# Mutating a nanobody against a DUF971 protein

The target is a DUF971 domain-containing protein from a Chloroflexota bacterium.

Target sequence: MMEITWEDGTRSTYSGEQLRWACPCAECRGEAGMAGRLSRVKSLSDAELKIRDVTLVGQYALQIAFESGHATGIYTFSLLRHLMT

Starting nanobody, numbered sequentially like the target: QVQLQESGGGLVQAGGSLRLSCAASGSIFSNNALGWYRQAPGKEREFVAGINVTGFTIYADSVKGRFTISRDNAKNTVYLQMNSLKPEDTAVYYCAVGPATGSGKIFVFLSNGEYWGQGTQVTVSS

Backbone model:
């Protein structure tokens, strides 16, 4: 689980599964009319769903690394609020 | 591998002071935000204070003006100076590492057990 305490004091909680399936990177989501990798699979391993690390990107996003080594997803704070509002 | 060790808890009379210490190992200290949470019996764990890698500090409203968080980068240690303690401050205090630094007043935190200390009891008698 990842927890965020926002500026207004509210808390948001995210499972690794929720974040992995919502990964915004081009490989996972696809781009330019190409289907992403996640649209082609029905399930992911535990390692692909377990958060290993989270790193701040600029002032607007988090990079989330999973135990599988997948770390190309950059989750904006706007996206993260949308996922849990 | 993250290891967090809290110390400095104990029994203190209301109005008294305590300083909690949290020693962190490895490079996790230098690359992450560190903070304090507390949990009273029968209550959910609550945020107390945090300090990011740039030194920016955040406090829960209930402790502002009474508690001060600081860091000693040479010792990989975070401190929580608690002054003017009240009985409602009685709780187990946990040190936590946030694997990301929040910008401004945002504090990001993973809940898996490897990012938490084992806790130190603070008891404030009236």

Every structure and binding effect described here is predicted by computation, not measured.

## V108N and S111Y

Q: In the nanobody's CDR3 loop, Val108 lies against target Met2, Ile4 and Leu62, while Ser111 hydrogen-bonds to target Met1's backbone. What follows from V108N with S111Y?

A: The mutant is a poorer predicted binder, with no reliable placement on the target. Polar asparagine may suit that greasy patch badly, or tyrosine may be too bulky. The starting design remains the template, the best so far.

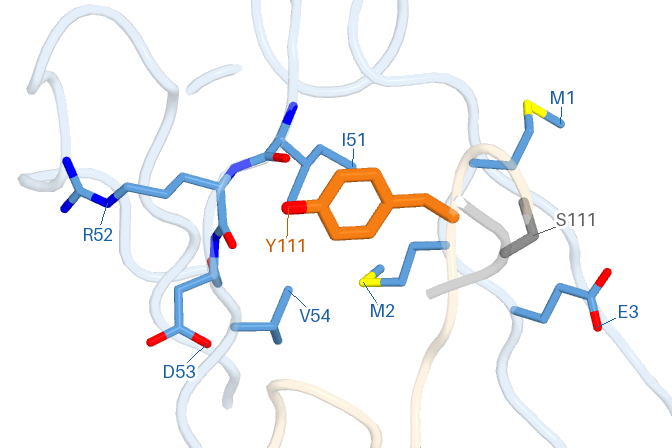
S111Y, overlaid on the earlier pose near target Met1, Glu3 and Ile51, with the old side chain gray, the new orange and target residues blue. These views use one predicted model apiece and draw its polar contacts as dashes; some don't hold up in repeat predictions, and the text doesn't count them.

## F56Y

Q: CDR2's Phe56 has no consistent contact with the target. Does adding a hydroxyl through F56Y matter?

A: It gives a better predicted binder, which becomes the template. Tyr56 makes no lasting contact either, so the gain is unexplained.

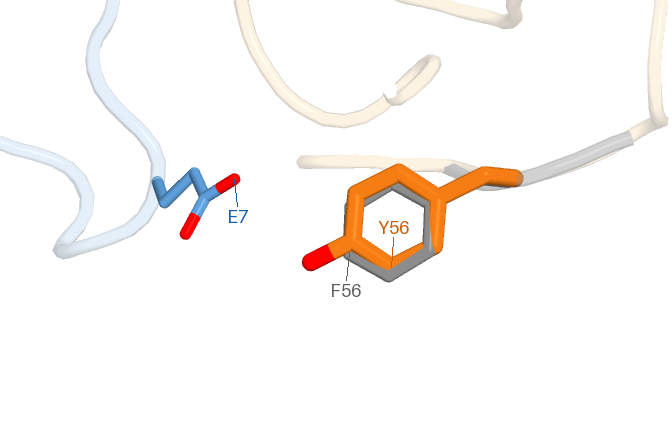
F56Y near target Glu7, with the old binder overlaid on the new pose.

## A100D and G104L

Q: In CDR3, Ala100 grazes target Leu56 and Gly104 makes no stable contact. How do A100D and G104L fare?

A: This better predicted binder is the new template. Asp100 still only grazes, but Leu104 settles against target Leu56, Gln59 and Phe77, and binder Ser103 hydrogen-bonds to Gln59. Covering this largely hydrophobic patch plausibly helps, though neither mutation is tested alone.

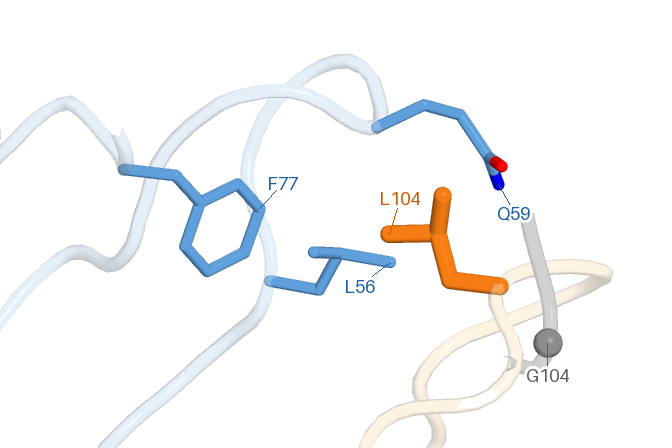
G104L beside target Leu56, Gln59 and Phe77.

## I58E and T101L

Q: CDR2's Ile58 brushes target Thr5, and CDR3's Thr101 brushes target Leu56. What do I58E and T101L bring?

A: A better predicted binder results, and both are carried forward. Glu58 skims target Thr5 and Gly9, while Leu101 packs against Leu56 and binder Phe107 against Thr5. The added packing may outweigh losing the Ser103 bond and binder Val108's contact with target Leu62.

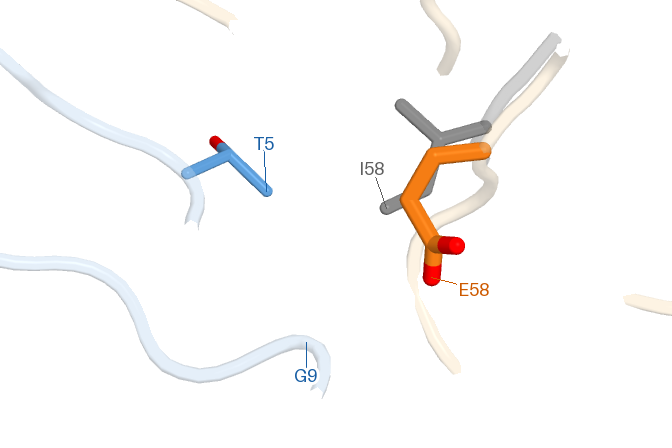
I58E near target Thr5 and Gly9.

## K105R and N112D

Q: In CDR3, Lys105 rests on target Glu7 and pairs with its backbone; Asn112 hydrogen-bonds to target Ile51's backbone. What happens with K105R and N112D?

A: The pair makes a poorer predicted binder. Arg105 still rests on Glu7, but both hydrogen bonds vanish, as does binder Tyr115's bond to target Arg52. Either mutation could be responsible.

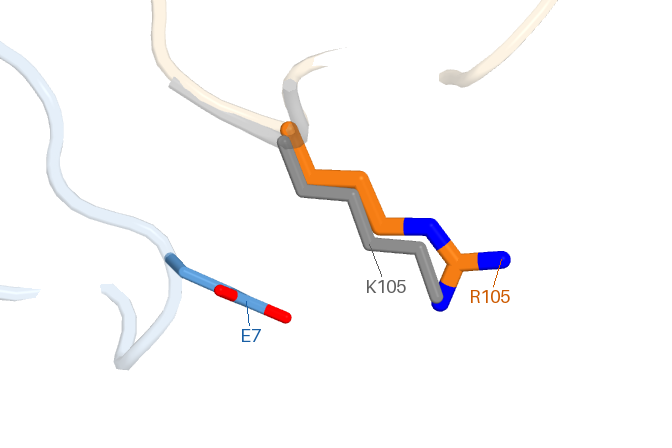
K105R beside target Glu7.

## P99Q and F107M

Q: CDR3's Pro99 sits against target Val54, while Phe107 lies on target Thr5 and pairs with its backbone. How does the nanobody respond to P99Q and F107M?

A: It becomes a far poorer predicted binder, without a dependable pose. Trading two rings for flexible side chains may loosen the loop.

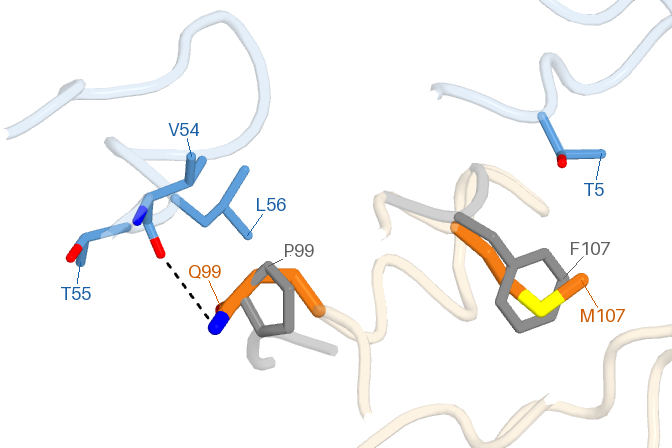
F107M and P99Q near target Thr5, Val54 and Leu56.

## L104I and F107W

Q: Binder Leu104 touches target Leu56, Gln59 and Phe77, and binder Phe107 touches Thr5. What comes of the chemically conservative L104I and F107W?

A: The result is a far poorer predicted binder. Trp107 keeps the Thr5 contacts, while Ile104 no longer reaches Phe77. Side-chain shape may matter, but the contacts hardly explain so large a drop.

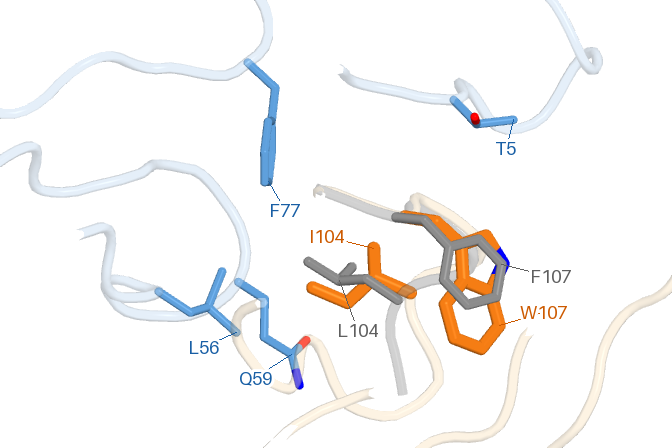
L104I and F107W with target Thr5, Leu56, Gln59 and Phe77.

## L104A and F109Q

Q: Binder Leu104 covers the patch around target Phe77, and CDR3's Phe109 pairs backbones with target Glu3. What is the effect of L104A with F109Q?

A: This is a far poorer predicted binder, and its placement is uncertain. Alanine probably leaves the patch uncovered, and glutamine may support the loop less well than phenylalanine.

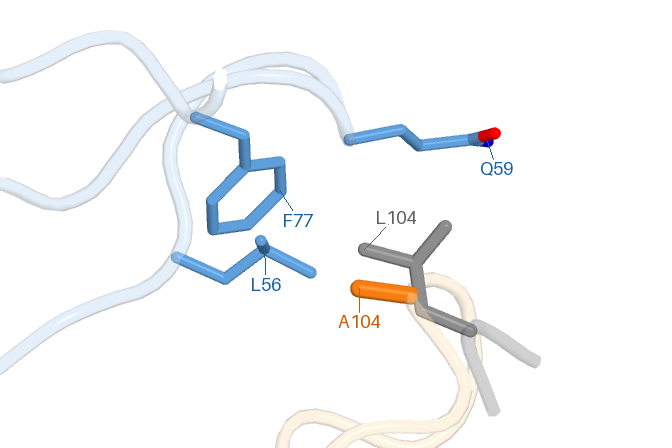
L104A beside target Leu56, Gln59 and Phe77.

## P99V and K105R

Q: Binder Pro99 contacts target Val54, and binder Lys105 contacts Glu7. Where do P99V and K105R lead?

A: Predicted binding is about the same, so the template stays. Val99 keeps the Val54 contact, suggesting another small nonpolar residue can serve. The hydrogen bonds to target Glu7 and Arg52 disappear, while binder Val108 gains contact with target Ile4.

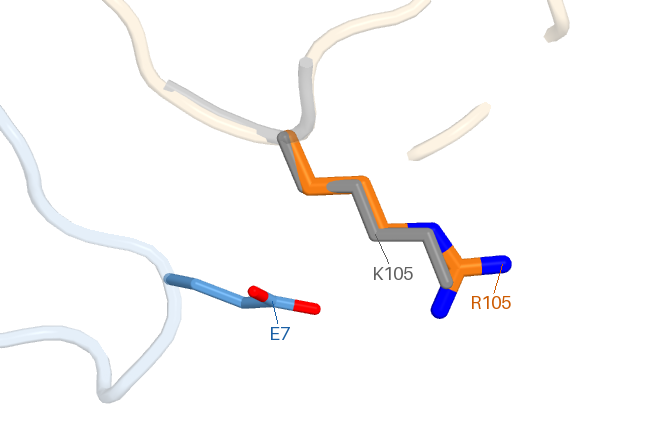
K105R next to target Glu7.

## K105R

Q: Binder Lys105 meets target Glu7 through both packing and backbone pairing. What does K105R do alone?

A: The mutant is a comparable predicted binder and is not adopted. Arg105 preserves both contacts, so either long, positive side chain seems acceptable.

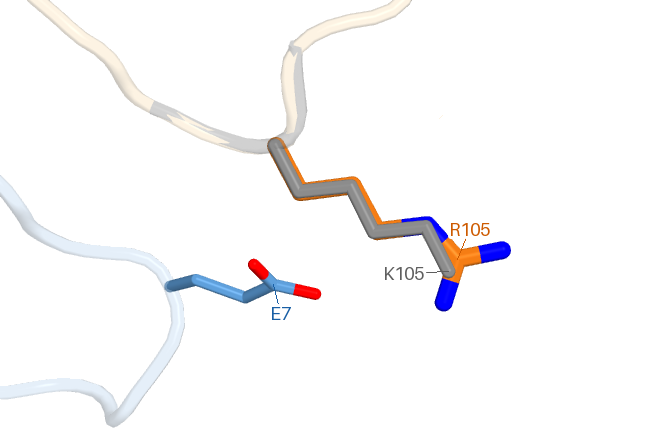
K105R with target Glu7.

## L104P and F109M

Q: Binder Leu104 packs around target Phe77, and binder Phe109 runs alongside target Glu3. How do L104P and F109M turn out?

A: They yield a far poorer predicted binder with no trustworthy pose. Proline restricts the backbone and lacks leucine's reach, though losing the ring at 109 could also contribute.

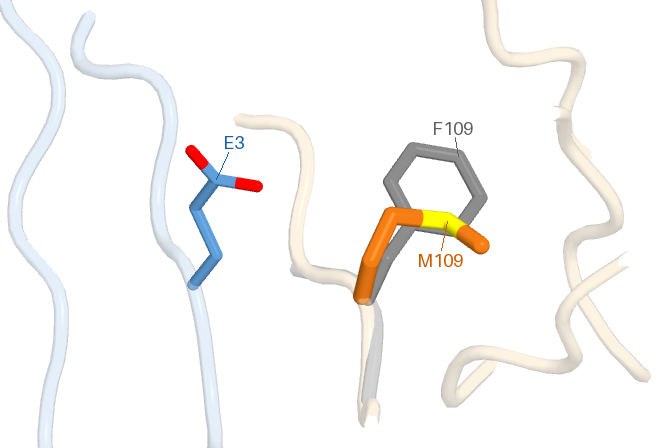
F109M beside target Glu3.

## F107Y and F109S

Q: Binder Phe107 and Phe109 pair backbones with target Thr5 and Glu3, respectively. What happens under F107Y and F109S?

A: A far poorer predicted binder emerges, lacking a convincing pose. Both replacements can still form backbone bonds, so the original side chains may help hold the strand in place.

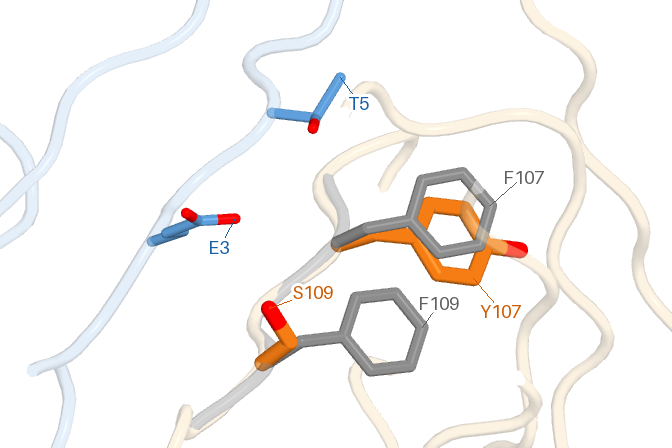
F107Y and F109S along target Glu3 and Thr5.

## N112D

Q: Binder Asn112 hydrogen-bonds to target Ile51's backbone. What does N112D do by itself?

A: It makes a poorer predicted binder. Asp112 merely brushes target Met1 and Lys50, and the bonds to Ile51 and Arg52 are gone. Aspartate lacks asparagine's side-chain hydrogen-bond donor, which probably also explains the setback when K105R accompanies it.

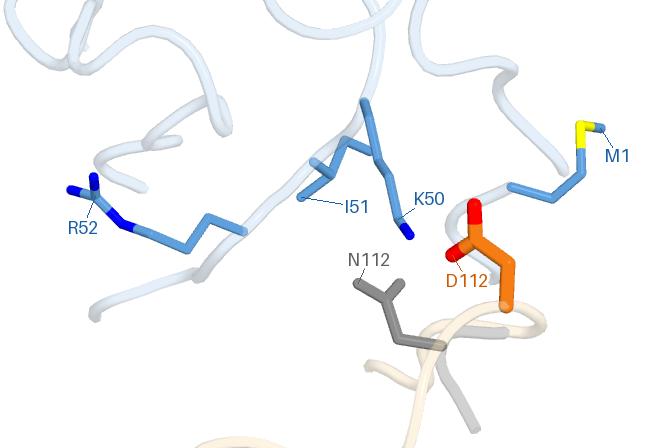
N112D among target Met1, Lys50, Ile51 and Arg52.

## S111K

Q: Binder Ser111 pairs backbones with target Met1 and also bonds to it through its hydroxyl. How does S111K compare?

A: The mutant is a poorer predicted binder. Lys111 keeps the pairing and forms a salt bridge with target Glu3, but the hydroxyl bond goes, along with binder Leu110's contact with Asp53 and Tyr115's bond to Arg52. The bridge apparently cannot replace serine's compact fit.

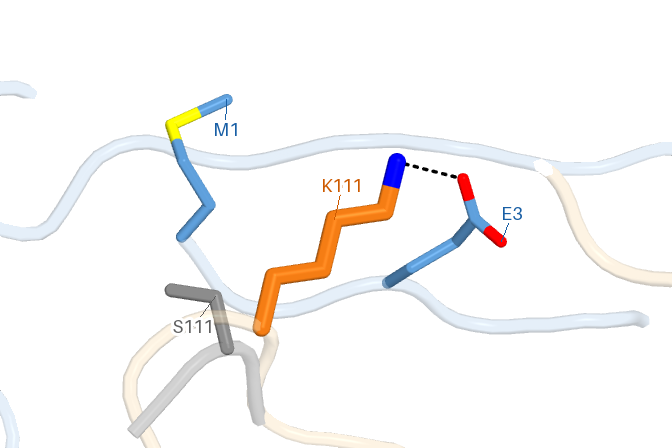
S111K beside target Met1 and Glu3.

## L110V and S111K

Q: CDR3's Leu110 nestles among target Met2, Ile51, Asp53 and Val54, while Ser111 holds Met1. What follows when L110V joins S111K?

A: Together they give a poorer predicted binder. Lys111 bridges to target Glu3, but Val110 retains only Ile51, probably being too short. Its separate cost is unclear, since S111K alone already lowers predicted binding.

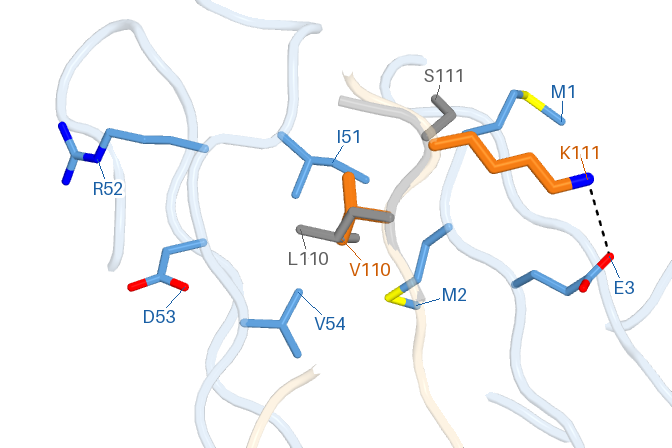
L110V and S111K with target Met1, Met2, Glu3 and Ile51 through Val54.

## L101T and S111K

Q: Binder Leu101 lies against target Leu56, and binder Ser111 bonds to Met1. What about restoring threonine through L101T, alongside S111K?

A: This mutant is a poorer predicted binder. Thr101 only skims target Leu56 and Gln59, and binder Asn112 loses its Ile51 bond. The Glu3 salt bridge and regained contacts from binder Ser103 and Val108 apparently fail to compensate.

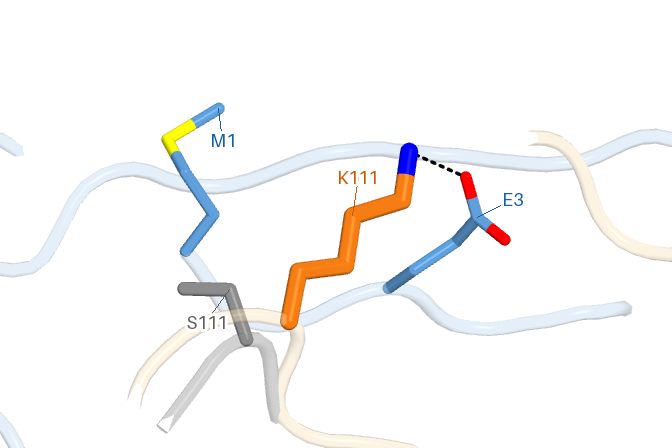
S111K near target Met1 and Glu3.

## S111R and Y115R

Q: CDR3's Ser111 and Tyr115 hydrogen-bond to the backbones of target Met1 and Arg52. How do S111R and Y115R perform?

A: The outcome is a poorer predicted binder. Arg111 and Arg115 form salt bridges with target Glu3 and Asp53, but side-chain bonds to Met1, Ile51 and Arg52 disappear, and binder Leu110 loses Asp53 and Val54. Close fit seems to count for more than charge pairing here.

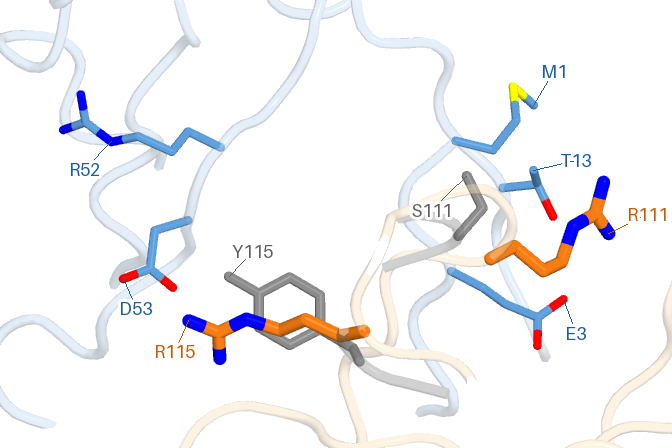
S111R and Y115R near target Met1, Glu3, Arg52 and Asp53.

## I106N and F107A

Q: CDR3's Ile106 presses against target Trp6 and Phe77, and Phe107 against Thr5. What do I106N and F107A produce?

A: They produce a far poorer predicted binder whose pose is unresolved. Asparagine is probably too polar for those aromatic rings, and alanine removes most of its neighbour's packing surface.

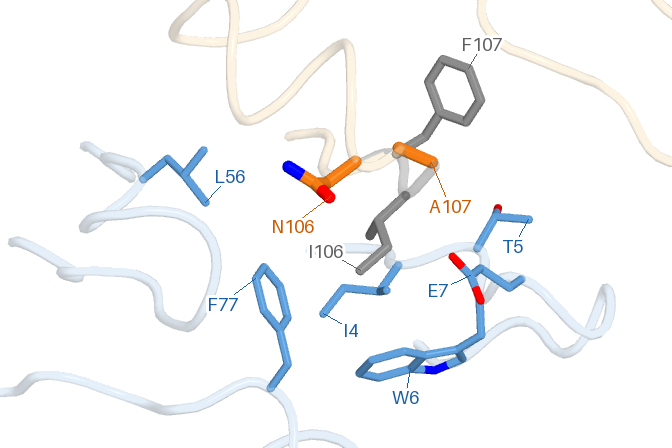
I106N and F107A with target Thr5, Trp6 and Phe77.

## L101F and F107N

Q: Binder Leu101 contacts target Leu56, and binder Phe107 contacts Thr5. What results from L101F with F107N?

A: The mutant is a far poorer predicted binder and cannot be placed reliably. Phe101 might crowd the site, or Asn107 might supply too little nonpolar surface.

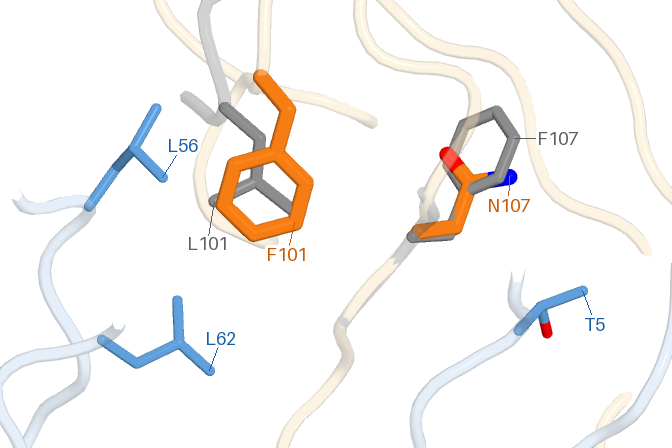
F107N and L101F near target Thr5, Leu56 and Leu62.

## The resulting design

The best design carries F56Y, I58E, A100D, T101L and G104L. It is a far better predicted binder than the start, with a confidently modelled interface.

Final sequence: QVQLQESGGGLVQAGGSLRLSCAASGSIFSNNALGWYRQAPGKEREFVAGINVTGYTEYADSVKGRFTISRDNAKNTVYLQMNSLKPEDTAVYYCAVGPDLGSLKIFVFLSNGEYWGQGTQVTVSS

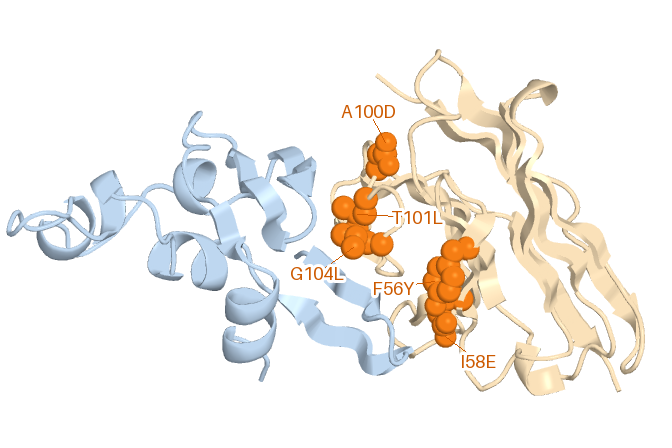
The whole final complex, with the target pale blue, the binder pale orange and side chains that differ from the start as orange spheres.

## What this target wants

The predictions favor a CDR3 that runs along the target's first strand, with binder positions 105, 107, 109 and 111 pairing backbones with target Glu7, Thr5, Glu3 and Met1. Framework Tyr37 and Phe47 add contacts with target Glu3 and Arg11.

They also favor hydrophobic packing: binder Leu101 and Leu104 over target Leu56, Leu104 and Ile106 against Phe77, and Val108 and Leu110 against Met2. Binder Ser111, Asn112 and Tyr115 supply neutral hydrogen bonds to the target backbone. Position 105 accepts lysine or arginine, 99 appears to accept proline or valine, and 56 prefers tyrosine to phenylalanine.

The predictions discourage aspartate at binder position 112 and long, positive residues at 111, even when salt bridges form. Leu104, Phe107 and Phe109 are best kept: every mutant replacing one is a far poorer predicted binder, although none of those replacements is tested alone.